Computational notebook: a 79-residue minibinder against a DUF1653 domain-containing protein from Clostridium

Target, DUF1653 domain-containing protein (Clostridium): MREIKYPAIYKHFKNNYYAVMSVSNLKSNKDSCEGCNKLTAYHTELNKNIDIYKKDNKYFHNETSDKTLVLYKALYDDKGIYARPLEMFISKVDKSKYSDAKQEFRFELID
Starting binder: MSEREAERIVRVFIDTYNELYGLSEEDREKIIRIARAFEEVVGGDADIFIKQMLRAMRHLFGTDEEFEEEAKRRLRRLR

Folding the sequences together gives this model.
Amino acid sequence: MREIKYPAIYKHFKNNYYAVMSVSNLKSNKDSCEGCNKLTAYHTELNKNIDIYKKDNKYFHNETSDKTLVLYKALYDDKGIYARPLEMFISKVDKSKYSDAKQEFRFELID
Amino acid sequence: MSEREAERIVRVFIDTYNELYGLSEEDREKIIRIARAFEEVVGGDADIFIKQMLRAMRHLFGTDEEFEEEAKRRLRRLR
């Protein structure tokens, strides 16, 4: 499975740029919401806002069963934070649907 | 990194670009928007913020090594 680097800039295959800020992991019994900062992110696959909890520079969630969500912002507007399942973020472009796409992966790191 | 420090760093990028190449109001607004996104994303680490801004300028505005060296020189004077 591809690993992602963050914080970093990624280019989407439709030529928009995004800043990946971190990942959010599914809450475990070791995680506590007490004393956490809370932010709202738009879940790209469920098409709804979810809460993301932040404590000690770590992010976690509990409203979905996703093991890992990639948290990122668009650089072309100022509309907030997106949450995308890691497996979707690292996936390849569907060339049967986007036959003219130049990129192999939907998001590629700009190094 | 404070908001004031971030504003000073962003000013260096804007002024350097403008002095070397000229900067439209539209592109000034784009640089500011990108900076605000990275300020939020990097969590207050000035060195990471500067690195990501240099990368963004290179990729999105086509800046070269001469721009990067001049911006870094100005940032050292700031800090």

The structures here are computed, and each change in binding is a model's prediction from those structures, not a measurement.

1. The first mutant carried two mutations in the binder's helix 3, glutamine 52 to leucine and leucine 60 to isoleucine. Following them, the complex with the target was predicted to be far more stable, and both were carried forward. Gln52 had used its side chain to hydrogen-bond the backbone of the target's Pro7; Leu52 packed on the target's Ala8 instead. Residue 60 stayed against the target's Tyr17. The gain may reflect a nonpolar side chain suiting a nonpolar patch, though the two mutations were not separated.

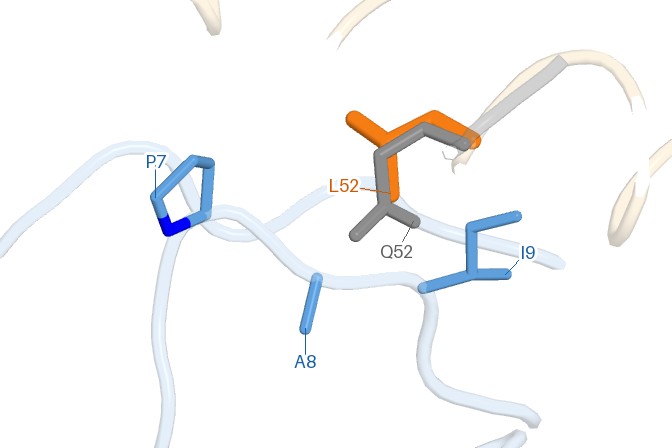
Close-up of glutamine 52 to leucine, with the old side chain in gray, the new one in orange and the target's Pro7, Ala8 and Ile9 in blue. Dashes in these pictures mark polar contacts in a single prediction; the text goes by what most predictions agree on, which may be fewer bonds.

2. The next mutant combined arginine 33 to tryptophan and isoleucine 34 to glutamate, both in helix 2, with arginine 55 to methionine in helix 3. Relative to the best design so far, the set was predicted to be detrimental to binding, and it was dropped. Arg33 had packed on the target's Tyr76 and Asp77; Trp33 reached only Asp78. Ile34 gave up its packing on the target's Leu75, while Glu34 gained a salt bridge with Lys73. Met55 lost Arg55's salt bridge with the target's Asp111 but touched more residues. The binder also shifted on the target, so the new contacts probably did not repay those lost.

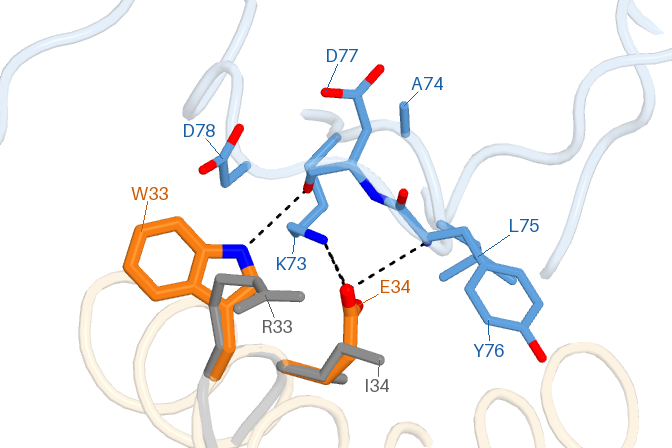
Close-up of arginine 33 to tryptophan and isoleucine 34 to glutamate, with the old binder laid onto the new pose and the target's Lys73, Ala74, Leu75, Tyr76, Asp77 and Asp78 drawn.

3. This mutant had phenylalanine 38 to methionine in helix 2, with arginine 55 to lysine and alanine 56 to glutamate in helix 3. Together they made the binder far less sticky toward the target, by prediction, and were not kept. Phe38 had packed on the target's Ile9, Ala19 and Leu75; Met38 lost Ala19. Lys55 stayed near the target's Asp111 without the salt bridge. Glu56 was brought against the target's Ile9, where a charge would likely be poorly matched to a nonpolar neighbor.

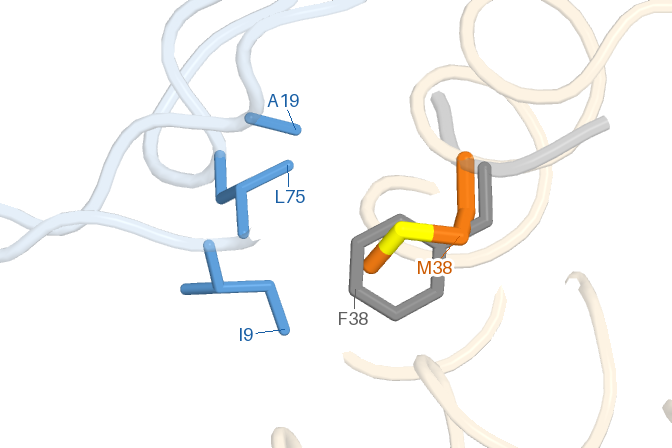
Close-up of phenylalanine 38 to methionine, with the target's Ile9, Ala19 and Leu75 drawn.

4. Two alanines were replaced here: alanine 37 to leucine in helix 2 and alanine 56 to proline in helix 3. Introduced into the binder, the pair gave a predicted affinity that was badly compromised, and the best design so far stood. Ala37 had packed on the target's Lys73, and Ala56 had only grazed Ile9. The model could not place the mutant on the target with any confidence, so no new contacts could be read. Proline tends to disrupt a helix, which may have contributed.

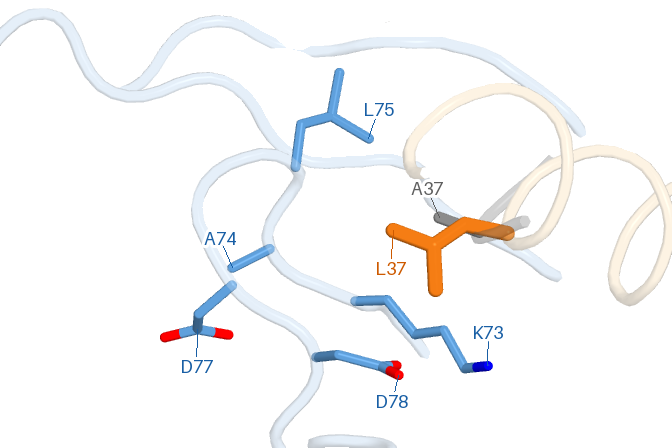
Close-up of alanine 37 to leucine, with the target's Lys73, Ala74, Leu75, Asp77 and Asp78 drawn.

5. Neighboring residues of helix 2 changed in this mutant, alanine 37 to glycine and phenylalanine 38 to serine. Following these mutations, the complex was predicted to be far less stable, and neither was kept. Ala37 had sat against the target's Lys73, and Phe38 against Ile9, Ala19 and Leu75. No reliable placement came back. Serine is small and polar, so it probably could not replace the nonpolar surface that Phe38 had supplied.

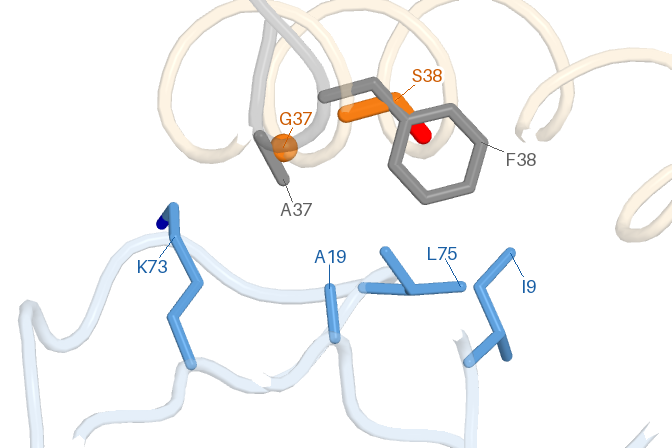
Close-up of phenylalanine 38 to serine and alanine 37 to glycine, with the target's Ile9, Ala19, Lys73 and Leu75 drawn.

6. Three mutations came together: glutamate 40 to lysine in helix 2, and arginine 55 to tryptophan and isoleucine 60 to serine in helix 3. Relative to the best design so far, they were predicted to be strongly detrimental to binding, and they were discarded. Glu40 had formed a salt bridge with the target's Lys73, Arg55 one with Asp111, and Ile60 had packed on Tyr17. The binder settled in a different pose, in which none of the three new side chains held a lasting contact. Lysine at 40 would have put like charges together in the old pose, a likely part of the problem.

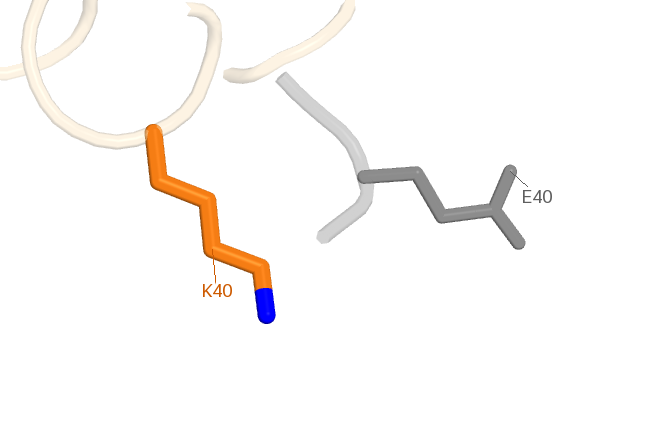
Close-up of glutamate 40 to lysine, with the old binder laid onto the new pose and no target residue close enough to be drawn.

7. This mutant carried arginine 33 to asparagine and phenylalanine 38 to lysine in helix 2, plus arginine 55 to phenylalanine in helix 3. The binder was predicted to become far less sticky toward the target, and the set was rejected. At stake were Arg33's packing on the target's Tyr76 and Asp77, Phe38's on Ile9, Ala19 and Leu75, and Arg55's salt bridge with Asp111. The model gave no dependable pose. A charged lysine among the nonpolar neighbors of residue 38 is a plausible cause, but not an isolated one.

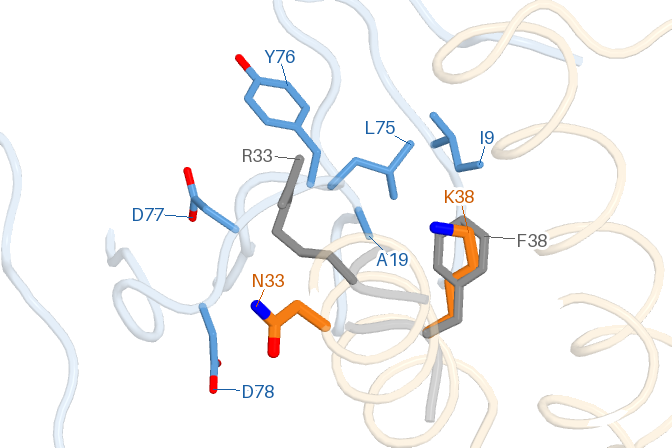
Close-up of phenylalanine 38 to lysine and arginine 33 to asparagine, with the target's Ile9, Ala19, Leu75, Tyr76, Asp77 and Asp78 drawn.

8. Two conservative mutations were paired, arginine 33 to lysine in helix 2 and isoleucine 60 to leucine in helix 3. Introduced into the binder, they gave a predicted affinity that was severely compromised, and the best design so far was unchanged. Lys33 made only slight contact with the target's Leu75 and Tyr76, where Arg33 had packed on Tyr76 and Asp77. Leu60 still packed on Tyr17. Elsewhere, Leu52 came off Ala8, and the backbone of His59 lost its hydrogen bond to Tyr17. These changes seem too modest to explain so large a drop.

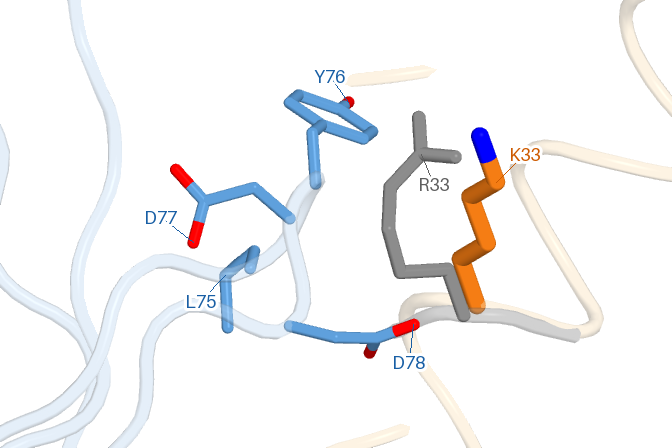
Close-up of arginine 33 to lysine, with the target's Leu75, Tyr76, Asp77 and Asp78 drawn.

9. The mutations were phenylalanine 38 to tyrosine in helix 2 and arginine 55 to phenylalanine in helix 3. Following them, the complex was predicted to be far less stable, and both were dropped. Phe38 had packed on the target's Ile9, Ala19 and Leu75, and Arg55 had held its salt bridge with Asp111. No trustworthy pose emerged. Tyrosine keeps the ring but adds a polar hydroxyl, which may have been unwelcome there; phenylalanine 55 could equally have been responsible.

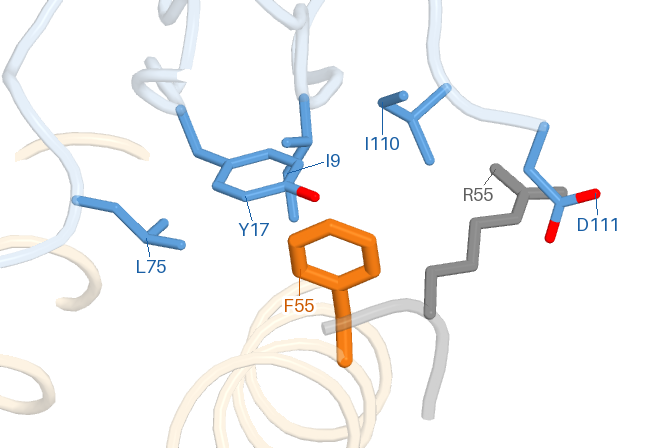
Close-up of arginine 55 to phenylalanine, with the target's Ile9, Tyr17, Leu75, Ile110 and Asp111 drawn.

10. Here phenylalanine 38 to tryptophan in helix 2 was joined by leucine 52 to tryptophan and histidine 59 to isoleucine in helix 3. Relative to the best design so far, the trio was predicted to be strongly detrimental to binding, and it was not kept. Phe38 had packed on the target's Ile9, Ala19 and Leu75, Leu52 on Ala8, and His59 on Ile110. The pose could not be trusted. Two larger tryptophans may simply have been too bulky for the space.

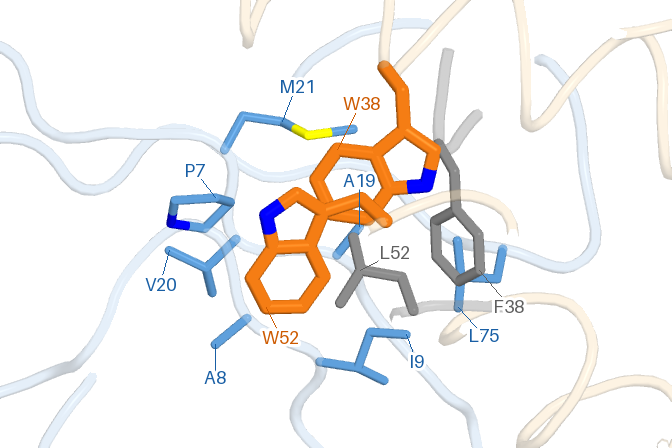
Close-up of phenylalanine 38 to tryptophan and leucine 52 to tryptophan, with the target's Pro7, Ala8, Ile9, Ala19, Val20, Met21 and Leu75 drawn.

11. This mutant had glycine 43 to glutamate, in the loop after helix 2, and arginine 55 to isoleucine, in helix 3. The binder was predicted to become stickier toward the target, and both mutations were carried forward. Gly43 had made no lasting contact; Glu43 formed a salt bridge with the target's Lys54 and a hydrogen bond to Tyr59. Ile55 gave up the salt bridge with Asp111 but packed on Ile9, Ile110 and Asp111. The side chains of Arg58 and His59 also gained hydrogen bonds to the backbone of Asp111. New contacts at both sites fit the gain, without showing which mattered more.

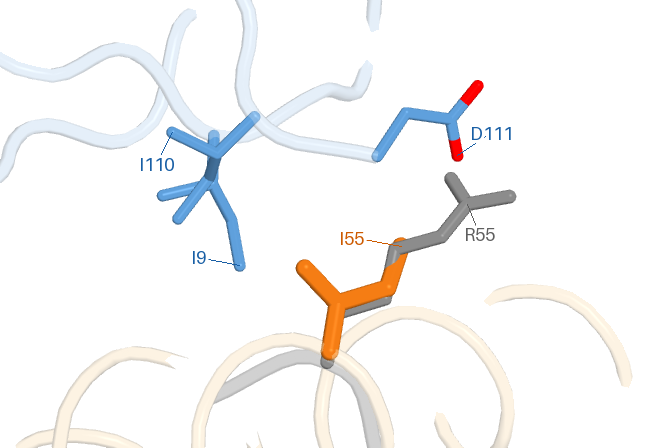
Close-up of arginine 55 to isoleucine, with the target's Ile9, Ile110 and Asp111 drawn.

12. Helix 2 received arginine 33 to tyrosine and glutamate 40 to phenylalanine, and helix 3 received isoleucine 60 to leucine. Introduced into the binder, they gave a predicted affinity that was compromised, so the best design so far remained. Tyr33 touched more of the target than Arg33 had, from Ala74 to Asp78. Phe40 packed on Met21, Lys73 and Ile81 but lost Glu40's salt bridge with Lys73. Ile34 came away from Leu75, and the backbone of His59 again lost its bond to Tyr17. The contacts give no clear reason for the decline.

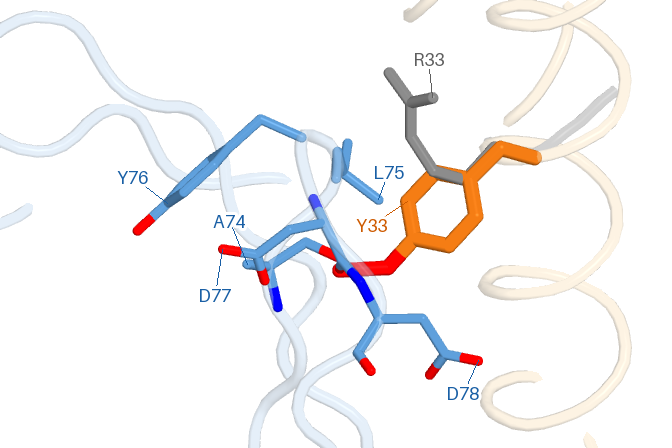
Close-up of arginine 33 to tyrosine, with the target's Ala74, Leu75, Tyr76, Asp77 and Asp78 drawn.

13. The mutations were valine 41 to threonine in helix 2, with leucine 52 to alanine and isoleucine 60 to leucine in helix 3. Following them, the complex was predicted to be far less stable, and none was kept. Val41 had packed on the target's Pro7 and Met21, Leu52 on Ala8 and Ile9, and Ile60 on Tyr17. The mutant had no reliable pose. Threonine is more polar than valine and alanine smaller than leucine, so lost nonpolar contact is a reasonable guess.

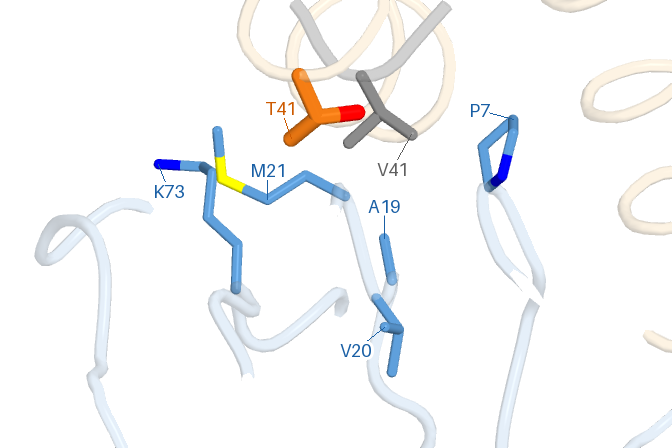
Close-up of valine 41 to threonine, with the target's Pro7, Ala19, Val20, Met21 and Lys73 drawn.

14. Three helix 2 residues changed at once: arginine 33 to threonine, phenylalanine 38 to leucine and glutamate 40 to valine. Relative to the best design so far, the set was predicted to be beneficial for binding, and all three were carried forward. Thr33 still packed on the target's Tyr76 and Asp77. Leu38 kept Ile9 and Leu75 but lost Ala19. Val40 gave up the salt bridge with Lys73, yet packed on Lys73 and Ile81. Smaller side chains may have let the helix fit more closely, though no single mutation can be credited.

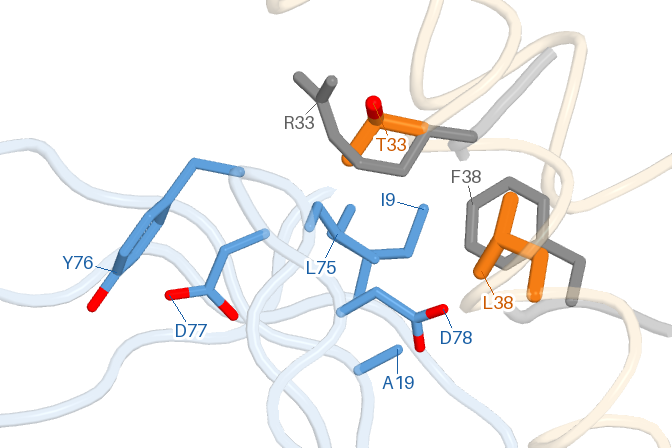
Close-up of arginine 33 to threonine and phenylalanine 38 to leucine, with the target's Ile9, Ala19, Leu75, Tyr76, Asp77 and Asp78 drawn.

15. This mutant paired glutamate 43 to valine in the loop with lysine 51 to isoleucine in helix 3. The binder was predicted to be about as sticky toward the target as before, so the best design so far was retained. Val43 kept the packing on the target's Met21 but lost the salt bridge with Lys54 and the hydrogen bond to Tyr59. Lys51 had sat near the target's Lys5, and Ile51 made no lasting contact. Removing that like-charge pair may have offset the loss at 43.

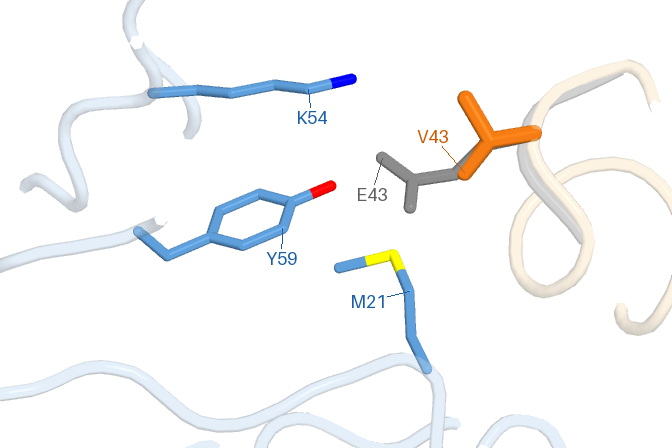
Close-up of glutamate 43 to valine, with the target's Met21, Lys54 and Tyr59 drawn.

16. The mutations were isoleucine 34 to proline and valine 41 to leucine in helix 2, and arginine 58 to leucine in helix 3. Introduced into the binder, they gave a predicted affinity that was severely compromised, and they were dropped. Ile34 had packed on the target's Leu75, Val41 on Ala19, Met21 and Lys73, and the side chain of Arg58 had bonded to the backbone of Asp111. No confident placement was found. Proline within helix 2 probably disturbed it, but the other two mutations could also have contributed.

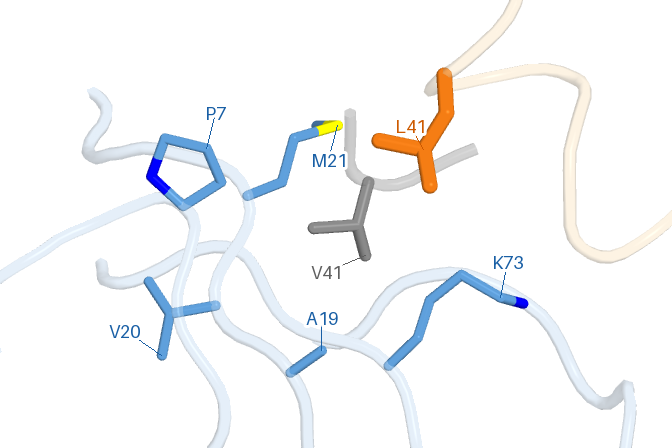
Close-up of valine 41 to leucine, with the mutant laid onto the earlier design's pose and the target's Pro7, Ala19, Val20, Met21 and Lys73 drawn.

The overall best was therefore the mutant from trial 14, predicted to bind far better than the starting design. It differed from the start by threonine 33, leucine 38, valine 40, glutamate 43, leucine 52, isoleucine 55 and isoleucine 60.

Final binder: MSEREAERIVRVFIDTYNELYGLSEEDREKIITIARALEVVVEGDADIFIKLMLIAMRHIFGTDEEFEEEAKRRLRRLR

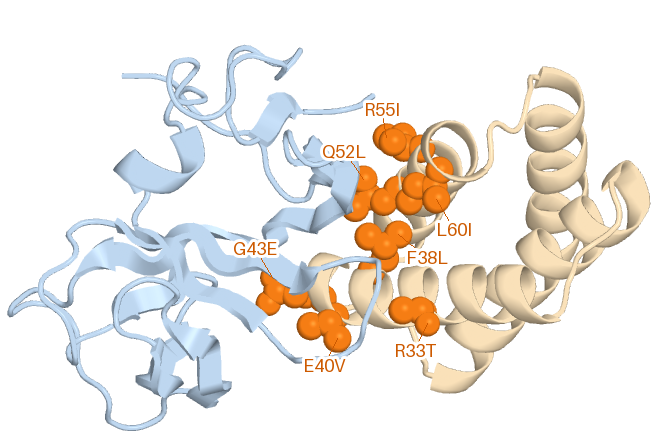
The whole final complex, with the target in pale blue, the binder in pale orange and the side chains that differ from the start as orange spheres.

What this target wanted, as far as the predictions went, was a mostly nonpolar face built from two helices. In helix 2, they favored isoleucine at 34, alanine at 37, leucine at 38 and valine at 41, set against the target's Ile9, Ala19, Met21, Leu75 and the side chain of Lys73. Leucine followed phenylalanine successfully at 38, while methionine, serine, lysine, tyrosine and tryptophan all appeared in losing mutants. Position 40 accepted glutamate or valine beside Lys73; lysine and phenylalanine fared badly in company. At 33, threonine served well within a winning set.

In helix 3, the predictions favored leucine at 52 against Pro7, Ala8 and Ile9, isoleucine at 55 against Ile9 and Ile110, and isoleucine at 60 against Tyr17. Alanine and tryptophan at 52 both sat in losing sets, as did larger aromatics at 55 and leucine or serine at 60. Arg58 and His59 were best left to bond with Asp111. In the loop, glutamate 43 could pair with Lys54, but valine did about as well when lysine 51 was also replaced.

The predictions advised against proline in either helix, charge among the nonpolar contacts and oversized side chains at 38 and 52. Most mutations were tried in groups, so these remain leanings for each position, not isolated effects.